Client: The target is the tRNA methyltransferase TrmJ from Pseudomonadota.

Target sequence: MLQHIRIVLVQTFHPGNIGAAARAMKTMGLTELVLVNPRMFPDEEATRLAAGATDVLESARVVSSLEEAVNDCVQVVGASARLRSLPLPHFDEPDDMAEDVIQNAQTAPVALVFGRERSGLTNGEIRCCTHQVSIPANPDYGILNLSQAVQILAYEVHRAWRKG

Starting minibinder: RSPAEERLIERLIREHHRLKGALFDAIDNGNNLAQLKGVQREIKAILAQRIPAVNRKYFRQLLASTERFIRIAKAQ

Structure prediction before any mutation:
Amino acid sequence: MLQHIRIVLVQTFHPGNIGAAARAMKTMGLTELVLVNPRMFPDEEATRLAAGATDVLESARVVSSLEEAVNDCVQVVGASARLRSLPLPHFDEPDDMAEDVIQNAQTAPVALVFGRERSGLTNGEIRCCTHQVSIPANPDYGILNLSQAVQILAYEVHRAWRKG
Amino acid sequence: RSPAEERLIERLIREHHRLKGALFDAIDNGNNLAQLKGVQREIKAILAQRIPAVNRKYFRQLLASTERFIRIAKAQ
């Protein structure tokens, strides 16, 4: 069922972040990577920062739209700040998200979607999601790099899988 | 899981994405009541059928959201 969980990176600017994300994925048993219109890929920096996870990069799909990346997914969880007035359910805690994700991944593909390093997902891209998740952090300094966000959510998914 | 059930699940996933888009369109069009009611009717028709539990869960969530915006539209 971990193989049914897809990590989607939308318009990632720095290729090193793609490599670091692939490494984070592999440490937690996730192998399906999809890149939506990345700025620079393939790239030597992505390969270098992937370390032992270059197979994740080599198997990655590159697509031109988020719709293409997630059309077949029964659940699409966007990692974002909480957005008011959206018609989407929101997970305030990654472990609650992960429990739901593991249950759904038994039946059909599930995607975890991460936006641009600085600006995240656009309003149009949020429309492709079925759910949102935020990572609670220090309110005085809660900035997470893309690969850190991937690592945290991937860990919680792995943890939910181990306990199930 | 049979090929027929697999095709049904895949079809329902695409229908859910389409109806989610239609809900957003209605909201963007000033919470258009006719569009919202149209989305509601289609979701209810799908939920009236025997469908896999995973698909049913998400159509129920979408219906609740749609009905919330219908209430908002009726107040304007």

Consultant: All structures and binding changes here are computed predictions, not measurements.

Client: How does the binder fare with F24E+V54N+N55L?

Consultant: Phe24, on binder helix 1, rests against target Pro87, Leu88 and Arg127. On helix 3, Val54 touches target Val74 and Thr107, while Asn55 has no regular partner. Predicted affinity is far lower, and no reliable complex emerges. Making two hydrophobic contacts polar is a plausible cause.

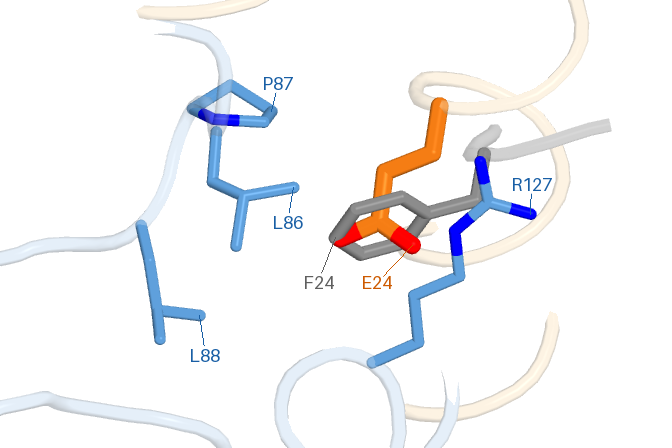
F24E beside target Pro87, Leu88 and Arg127, with the old side chain gray, the new one orange and target residues blue. Dashes in these pictures mark polar contacts in a single prediction; some don't hold up in repeat predictions, and the text doesn't count them.

Client: What about I13N?

Consultant: Ile13, on helix 1, lies against target Asp72, Cys73 and Val74. The mutant is predicted to bind much worse, without a settled position. This patch probably needs a nonpolar side chain covering it.

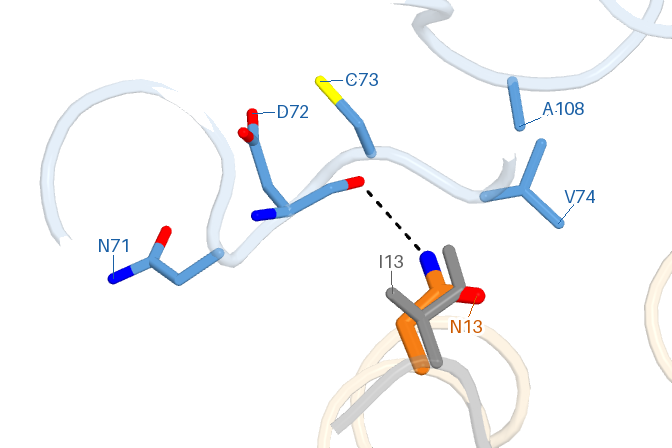
I13N near target Asp72, Cys73 and Val74.

Client: And R1Y+H16L+F24Q+D28W?

Consultant: Besides Phe24, this changes Arg1, a loop residue hydrogen-bonded to the backbone of target Thr107; His16, which touches target Thr130; and Asp28, salt-bridged to target Arg127. It is strongly disfavored by the calculation, and its placement is uncertain. Losing both the ring and an acid near Arg127 may contribute.

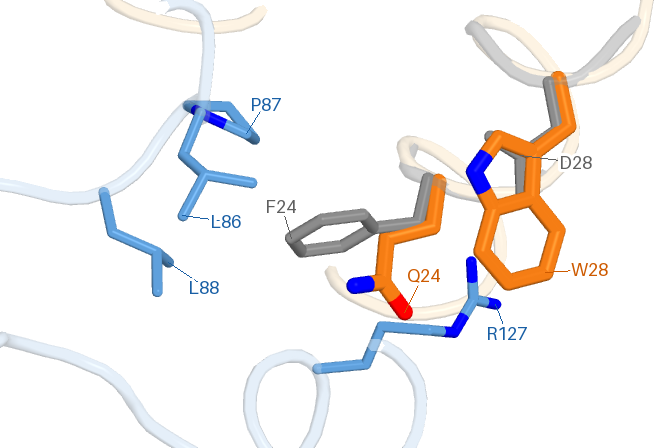
F24Q+D28W laid onto the baseline's pose, near target Pro87, Leu88 and Arg127.

Client: What does D28Y+K57R+F69D do?

Consultant: Asp28 pairs with target Arg127; on helix 3, Lys57 pairs with target Asp100 and Phe69 leans on target Pro87. The combination is predicted to impair binding severely, leaving no dependable arrangement. Arginine preserves lysine's charge, so I suspect the other two mutations more.

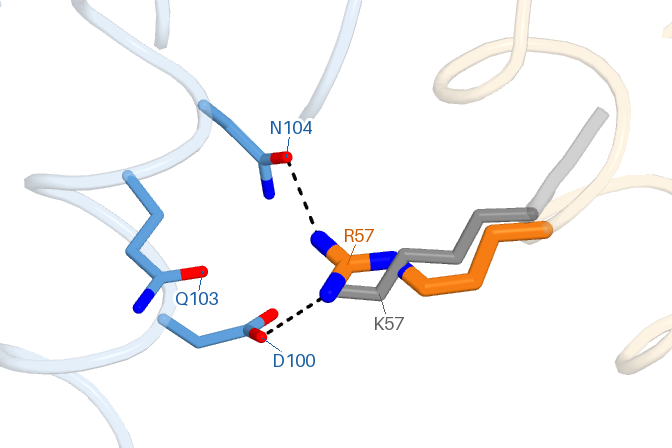
K57R near target Asp100, Gln103 and Asn104.

Client: How about I13V+H16R+L23V+F69L?

Consultant: Ile13 covers the target's Val74 patch, His16 meets target Thr130, and Leu23 and Phe69 both touch target Pro87. Predicted affinity is much lower, with no convincing fit. Shrinking three hydrophobic side chains at once may leave gaps.

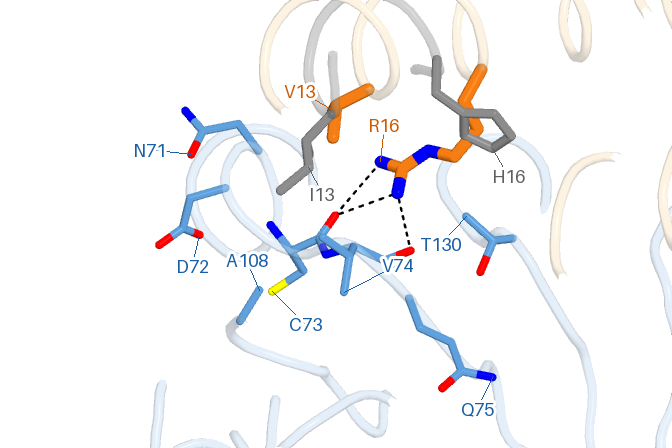
I13V+H16R near target Asp72, Val74 and Thr130.

Client: And Q61E?

Consultant: Gln61, on helix 3, touches target Pro89 and hydrogen-bonds to target His131. This mutant is predicted to bind far better and becomes the baseline. Glu61 keeps the hydrogen bond but drops the proline contact. A carboxylate may be a better partner for histidine, though the contacts alone don't explain so large a gain.

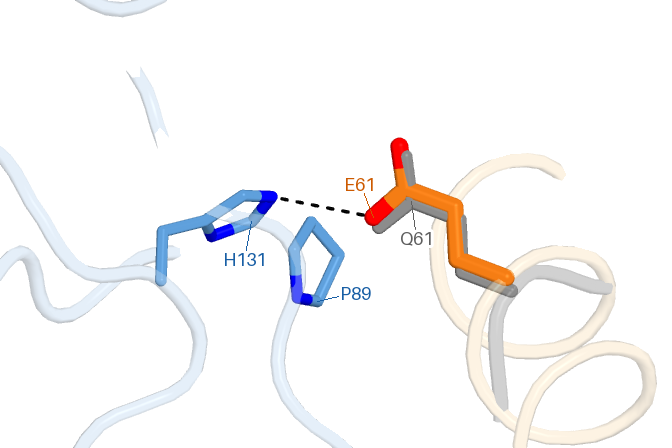
Q61E beside target Pro89 and His131.

Client: From there, what about R1K+K20E+I27V+Y58R?

Consultant: Arg1 and Lys20 bond to the target backbone at Thr107 and Arg127 respectively, and Ile27 touches target Pro87. Tyr58, on helix 3, sits among target Val74, Gln75, Asn104 and His131. The set is heavily disfavored by the calculation. Lys1 and Glu20 lack the backbone bonds, and binder His17 loses its own to target Cys73. Val27 keeps its contact, and Arg58 gains a salt bridge to target Asp100, apparently too little compensation.

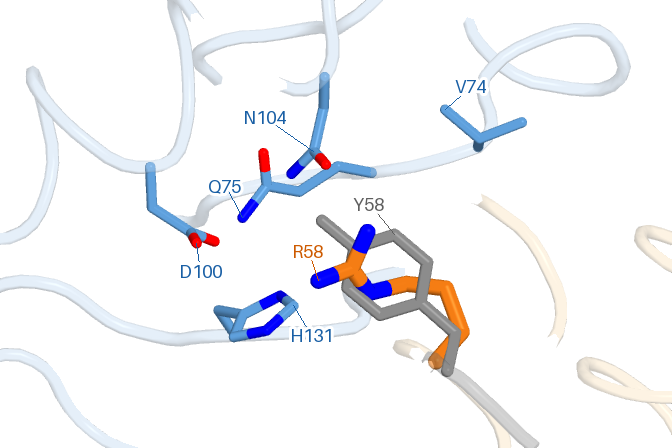
Y58R among target Val74, Asp100, Asn104 and His131.

Client: What happens with H16Q+F24D+D25V+V54Y?

Consultant: His16 only grazes target Thr130, Phe24 and Asp25 both engage target Arg127, and Val54 meets target Val74 and Thr107. Predicted affinity is far lower, and the binder has no clear placement. Removing the ring and a salt bridge could be responsible, as could crowding at position 54.

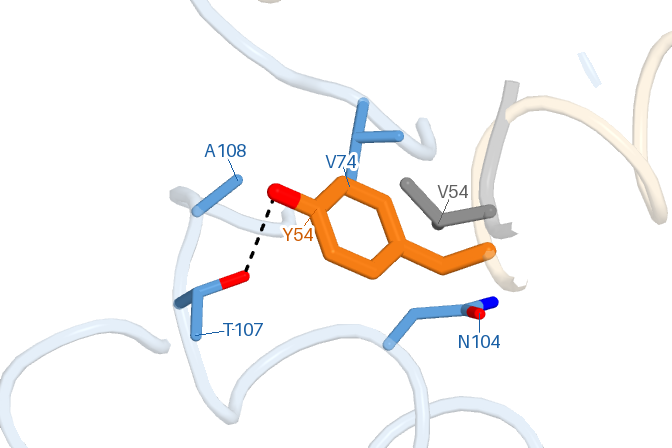
V54Y near target Val74, Asn104 and Thr107.

Client: And D25Y alone?

Consultant: Asp25, on helix 1, forms a salt bridge with target Arg127. The mutation is predicted to impair binding. Tyr25 finds no lasting partner, and binder Lys20 slips off target Thr130. The missing charge pair is the likely cost.

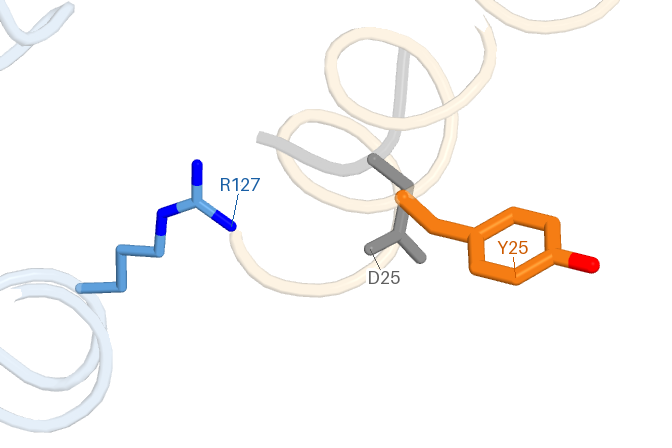
D25Y beside target Arg127.

Client: What about Y58W?

Consultant: Tyr58 nestles against target Val74, Gln75 and His131 and hydrogen-bonds to target Asn104. With tryptophan, the design is predicted to bind much worse and yields no trustworthy complex. The double ring may be too bulky here.

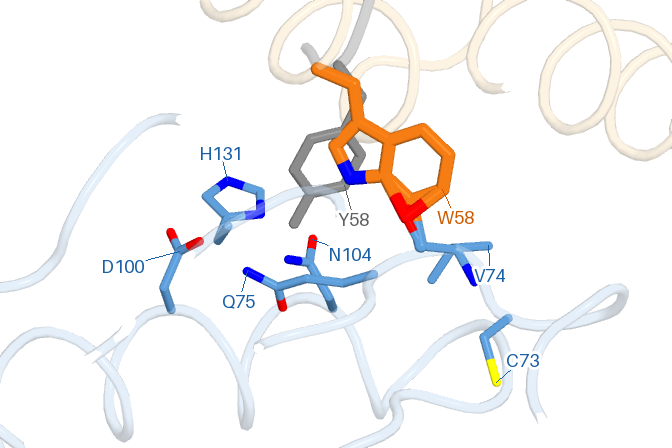
Y58W among target Val74, Gln75, Asn104 and His131.

Client: How does H17R+F24S+Y58G fare?

Consultant: His17, on helix 1, touches target Asn71 and bonds to the backbone of target Cys73, while Phe24 and Tyr58 cover the target around Pro87 and Gln75. This mutant is sharply disfavored by the calculation, with its position unresolved. Stripping three rings probably removes too much contact surface.

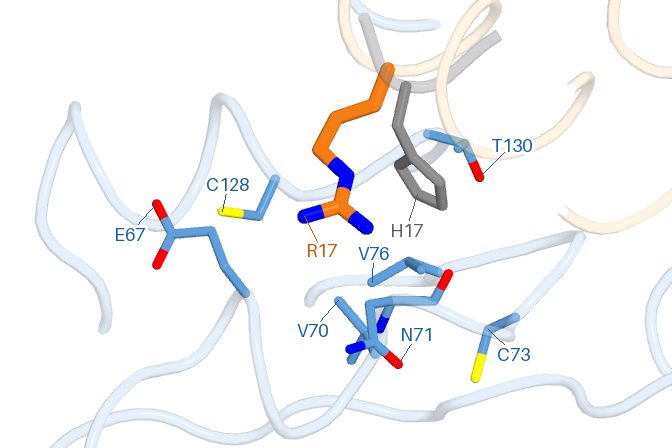
H17R near target Val70, Asn71 and Cys73.

Client: And L23F+N55L+Y58M?

Consultant: Leu23 touches target Pro87, Asn55 has no consistent contact, and Tyr58 lies by target Gln75, Asn104 and His131. Predicted affinity is far higher, so all three join the baseline. Phe23 stays on Pro87, Leu55 reaches target Val74, and Met58 fits against Gln75 and His131. Binder His17 and Lys20 gain bonds to the target backbone, although binder Asp25 loses its salt bridge. Better hydrophobic fit is plausible, but no single mutation can take the credit.

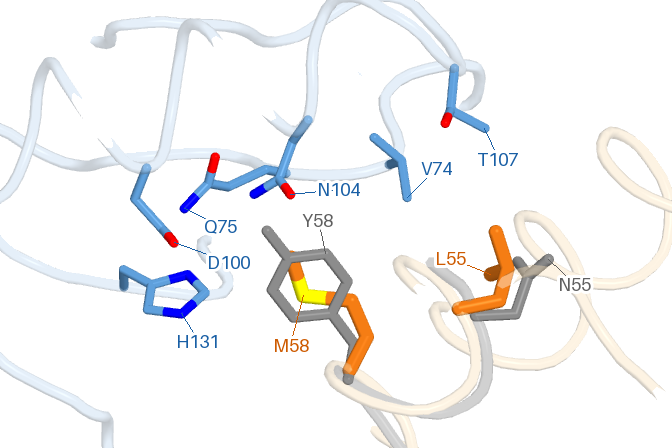
N55L+Y58M near target Val74, Gln75 and His131.

Client: What does I13M+F24L+L55M+E61M do?

Consultant: Ile13 and Leu55 share target Val74, Phe24 covers target Pro87, Leu88 and Arg127, and Glu61 bonds to target His131. The mutant is predicted to bind far worse, with no credible docking. Hydrophobicity alone seems insufficient; shape and the hydrogen bond may matter too.

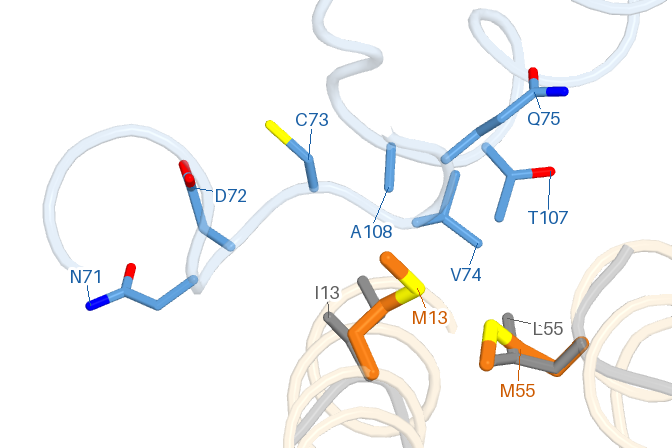
I13M+L55M laid onto the baseline's pose, near target Asp72, Val74 and Thr107.

Client: How about H17M+K20W+L55F+K57Y?

Consultant: His17 and Lys20 hydrogen-bond to the target backbone, Leu55 touches target Val74, and Lys57 pairs with target Asp100. These mutations are predicted to impair binding greatly. Met17 rests on target Val70, Trp20 shifts to target Leu88 and Pro89, Phe55 stays on Val74, and Tyr57 hydrogen-bonds to Asp100. The new contacts apparently cannot replace the backbone bonds and salt bridge.

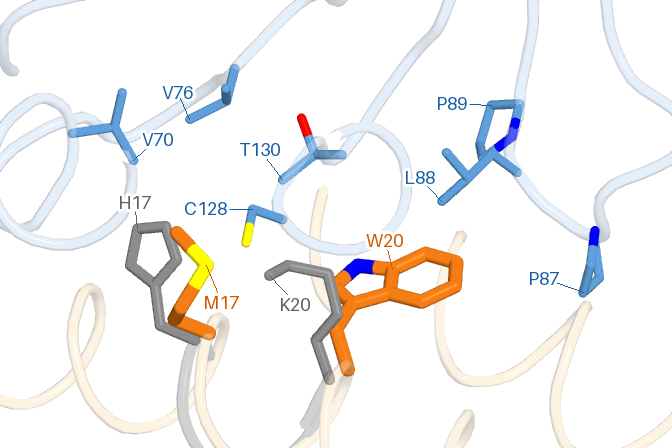
H17M+K20W near target Val70, Leu88 and Pro89.

Client: And H16L+K20N+A53P+T66V?

Consultant: His16 brushes target Thr130, and Lys20 bonds to the backbone of target Arg127 and Cys128. Ala53 and Thr66, on helix 3, have no regular partners. The combination is favored by the calculation and becomes the baseline. Asn20 bonds to the backbone of target Arg127 and Cys129, Leu16 skims target Val74, and Pro53 and Val66 stay uninvolved. Binder Gly21 gains a backbone bond to Arg127, and Phe24 reaches target Ile126. A shorter residue 20 might let helix 1 settle closer, though its effect isn't isolated.

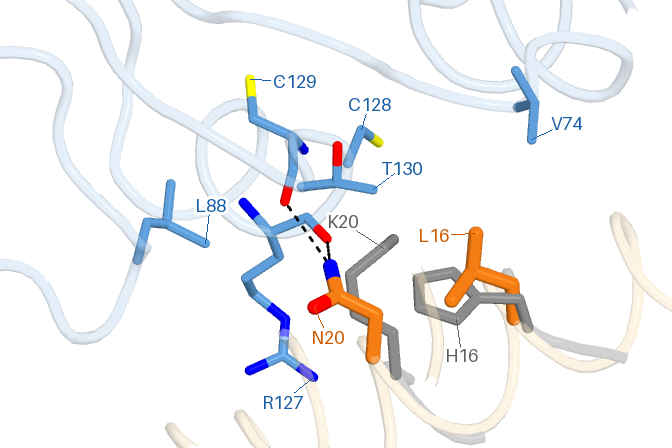
H16L+K20N near target Val74, Arg127, Cys129 and Thr130.

Client: What about I13V+F24Y+R68N?

Consultant: Ile13 spans target Asp72 to Val74, Phe24 meets target Pro87, Leu88, Ile126 and Arg127, and Arg68 just reaches Pro87. Predicted affinity is lower. Val13 loses target Cys73, Tyr24 loses Ile126, and Asn68 holds no contact. Even conservative changes seem to loosen this packing.

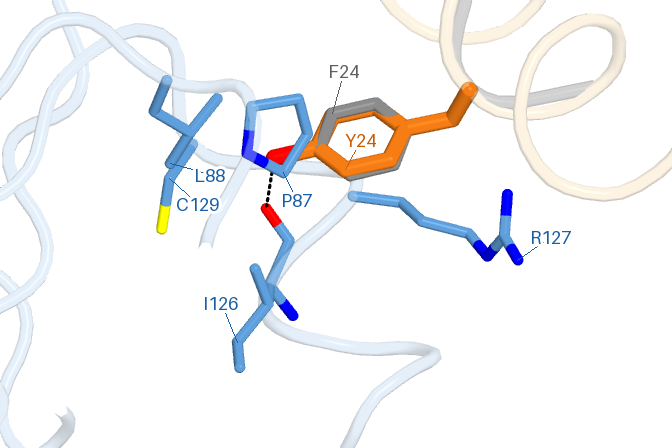
F24Y among target Pro87, Leu88, Ile126 and Arg127.

Client: How does R1Y+F24Q+L55E fare?

Consultant: Arg1 bonds to target Thr107, Phe24 lies between target Pro87 and Arg127, and Leu55 covers target Val74. The mutant is predicted to bind much worse. Tyr1 merely touches Thr107, and Gln24 bonds to the backbone of Arg127 but abandons the ring's hydrophobic partners. Glu55 puts a charge against Val74, and neighboring helix 3 contacts are lost. Polar groups probably suit neither nonpolar patch.

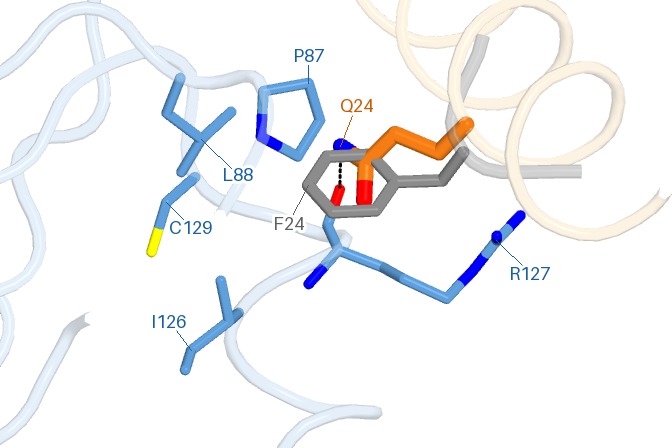
F24Q among target Pro87, Leu88, Ile126 and Arg127.

Client: And H17W?

Consultant: His17 touches target Val70 and bonds to the backbone of target Cys73. Tryptophan is disfavored by the calculation. It keeps that bond and spreads over target Val76 and Cys128 to Thr130, but binder Ile13 loses Cys73 and Asn20 loses its bond to target Cys129. The larger ring seems to gain contacts at its neighbors' expense.

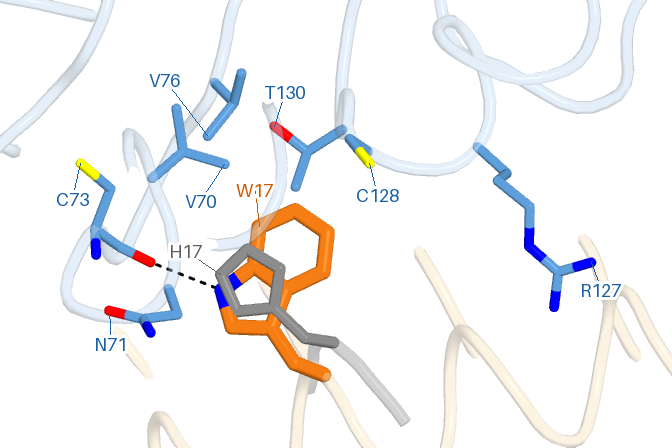
H17W near target Val70, Cys73, Val76 and Thr130.

Client: What does R1Q+N20R+F23L+M58Q do?

Consultant: Arg1 and Asn20 bond to the target backbone, Phe23 rests on target Pro87, and Met58 meets target Gln75 and His131. The set is predicted to impair binding. Gln1 and Leu23 keep their positions' contacts and Arg20 adds some, but Gln58 only grazes the target, and Phe24 loses target Ile126. Looser packing may outweigh the additions.

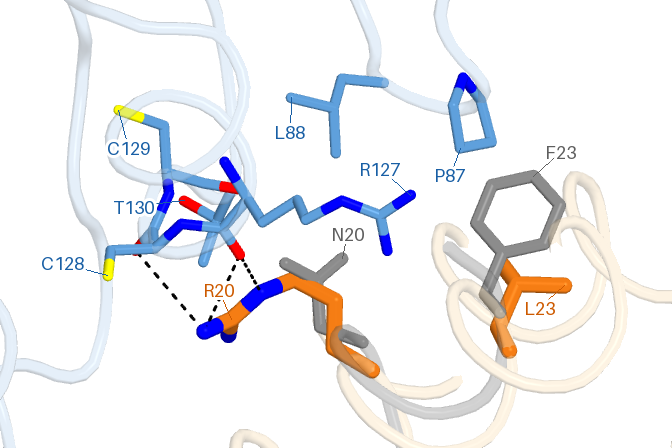
N20R+F23L near target Pro87, Arg127, Cys128 and Cys129.

Client: Which design comes out best?

Consultant: It is H16L+K20N+L23F+A53P+N55L+Y58M+Q61E+T66V, with a confidently modelled interface and far higher predicted affinity than the start.

Its sequence: RSPAEERLIERLIRELHRLNGAFFDAIDNGNNLAQLKGVQREIKAILAQRIPPVLRKMFRELLASVERFIRIAKAQ

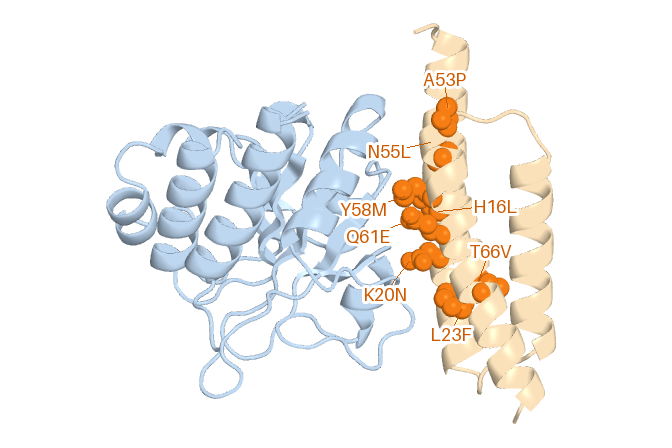
The final complex, with the target pale blue, the binder pale orange and side chains that differ from the start as orange spheres.

Client: So what does this target want from a binder?

Consultant: The predictions favor closely fitting hydrophobic side chains on helices 1 and 3. Binder Ile13, Val54 and Leu55 surround target Val74, and Met58 lies on target Gln75 and His131. Binder Phe23, Phe24, Ile27 and Phe69 gather around target Pro87.

They also favor specific polar partners: binder Arg1, His17 and Asn20 for the target backbone, acids at 25 and 28 for target Arg127, Lys57 for target Asp100, and Glu61 for target His131. Only Glu61's predicted gain is isolated; the other gains come from groups of mutations.

They argue against a small polar residue at binder position 13, tryptophan at 17 or 58, and removing the acid at 25. Every mutant replacing Phe24 is also disfavored, though each carries other mutations too. Avoid adding bulk just to make more contacts, since the predictions tend to favor keeping the neighboring packing and backbone hydrogen bonds intact.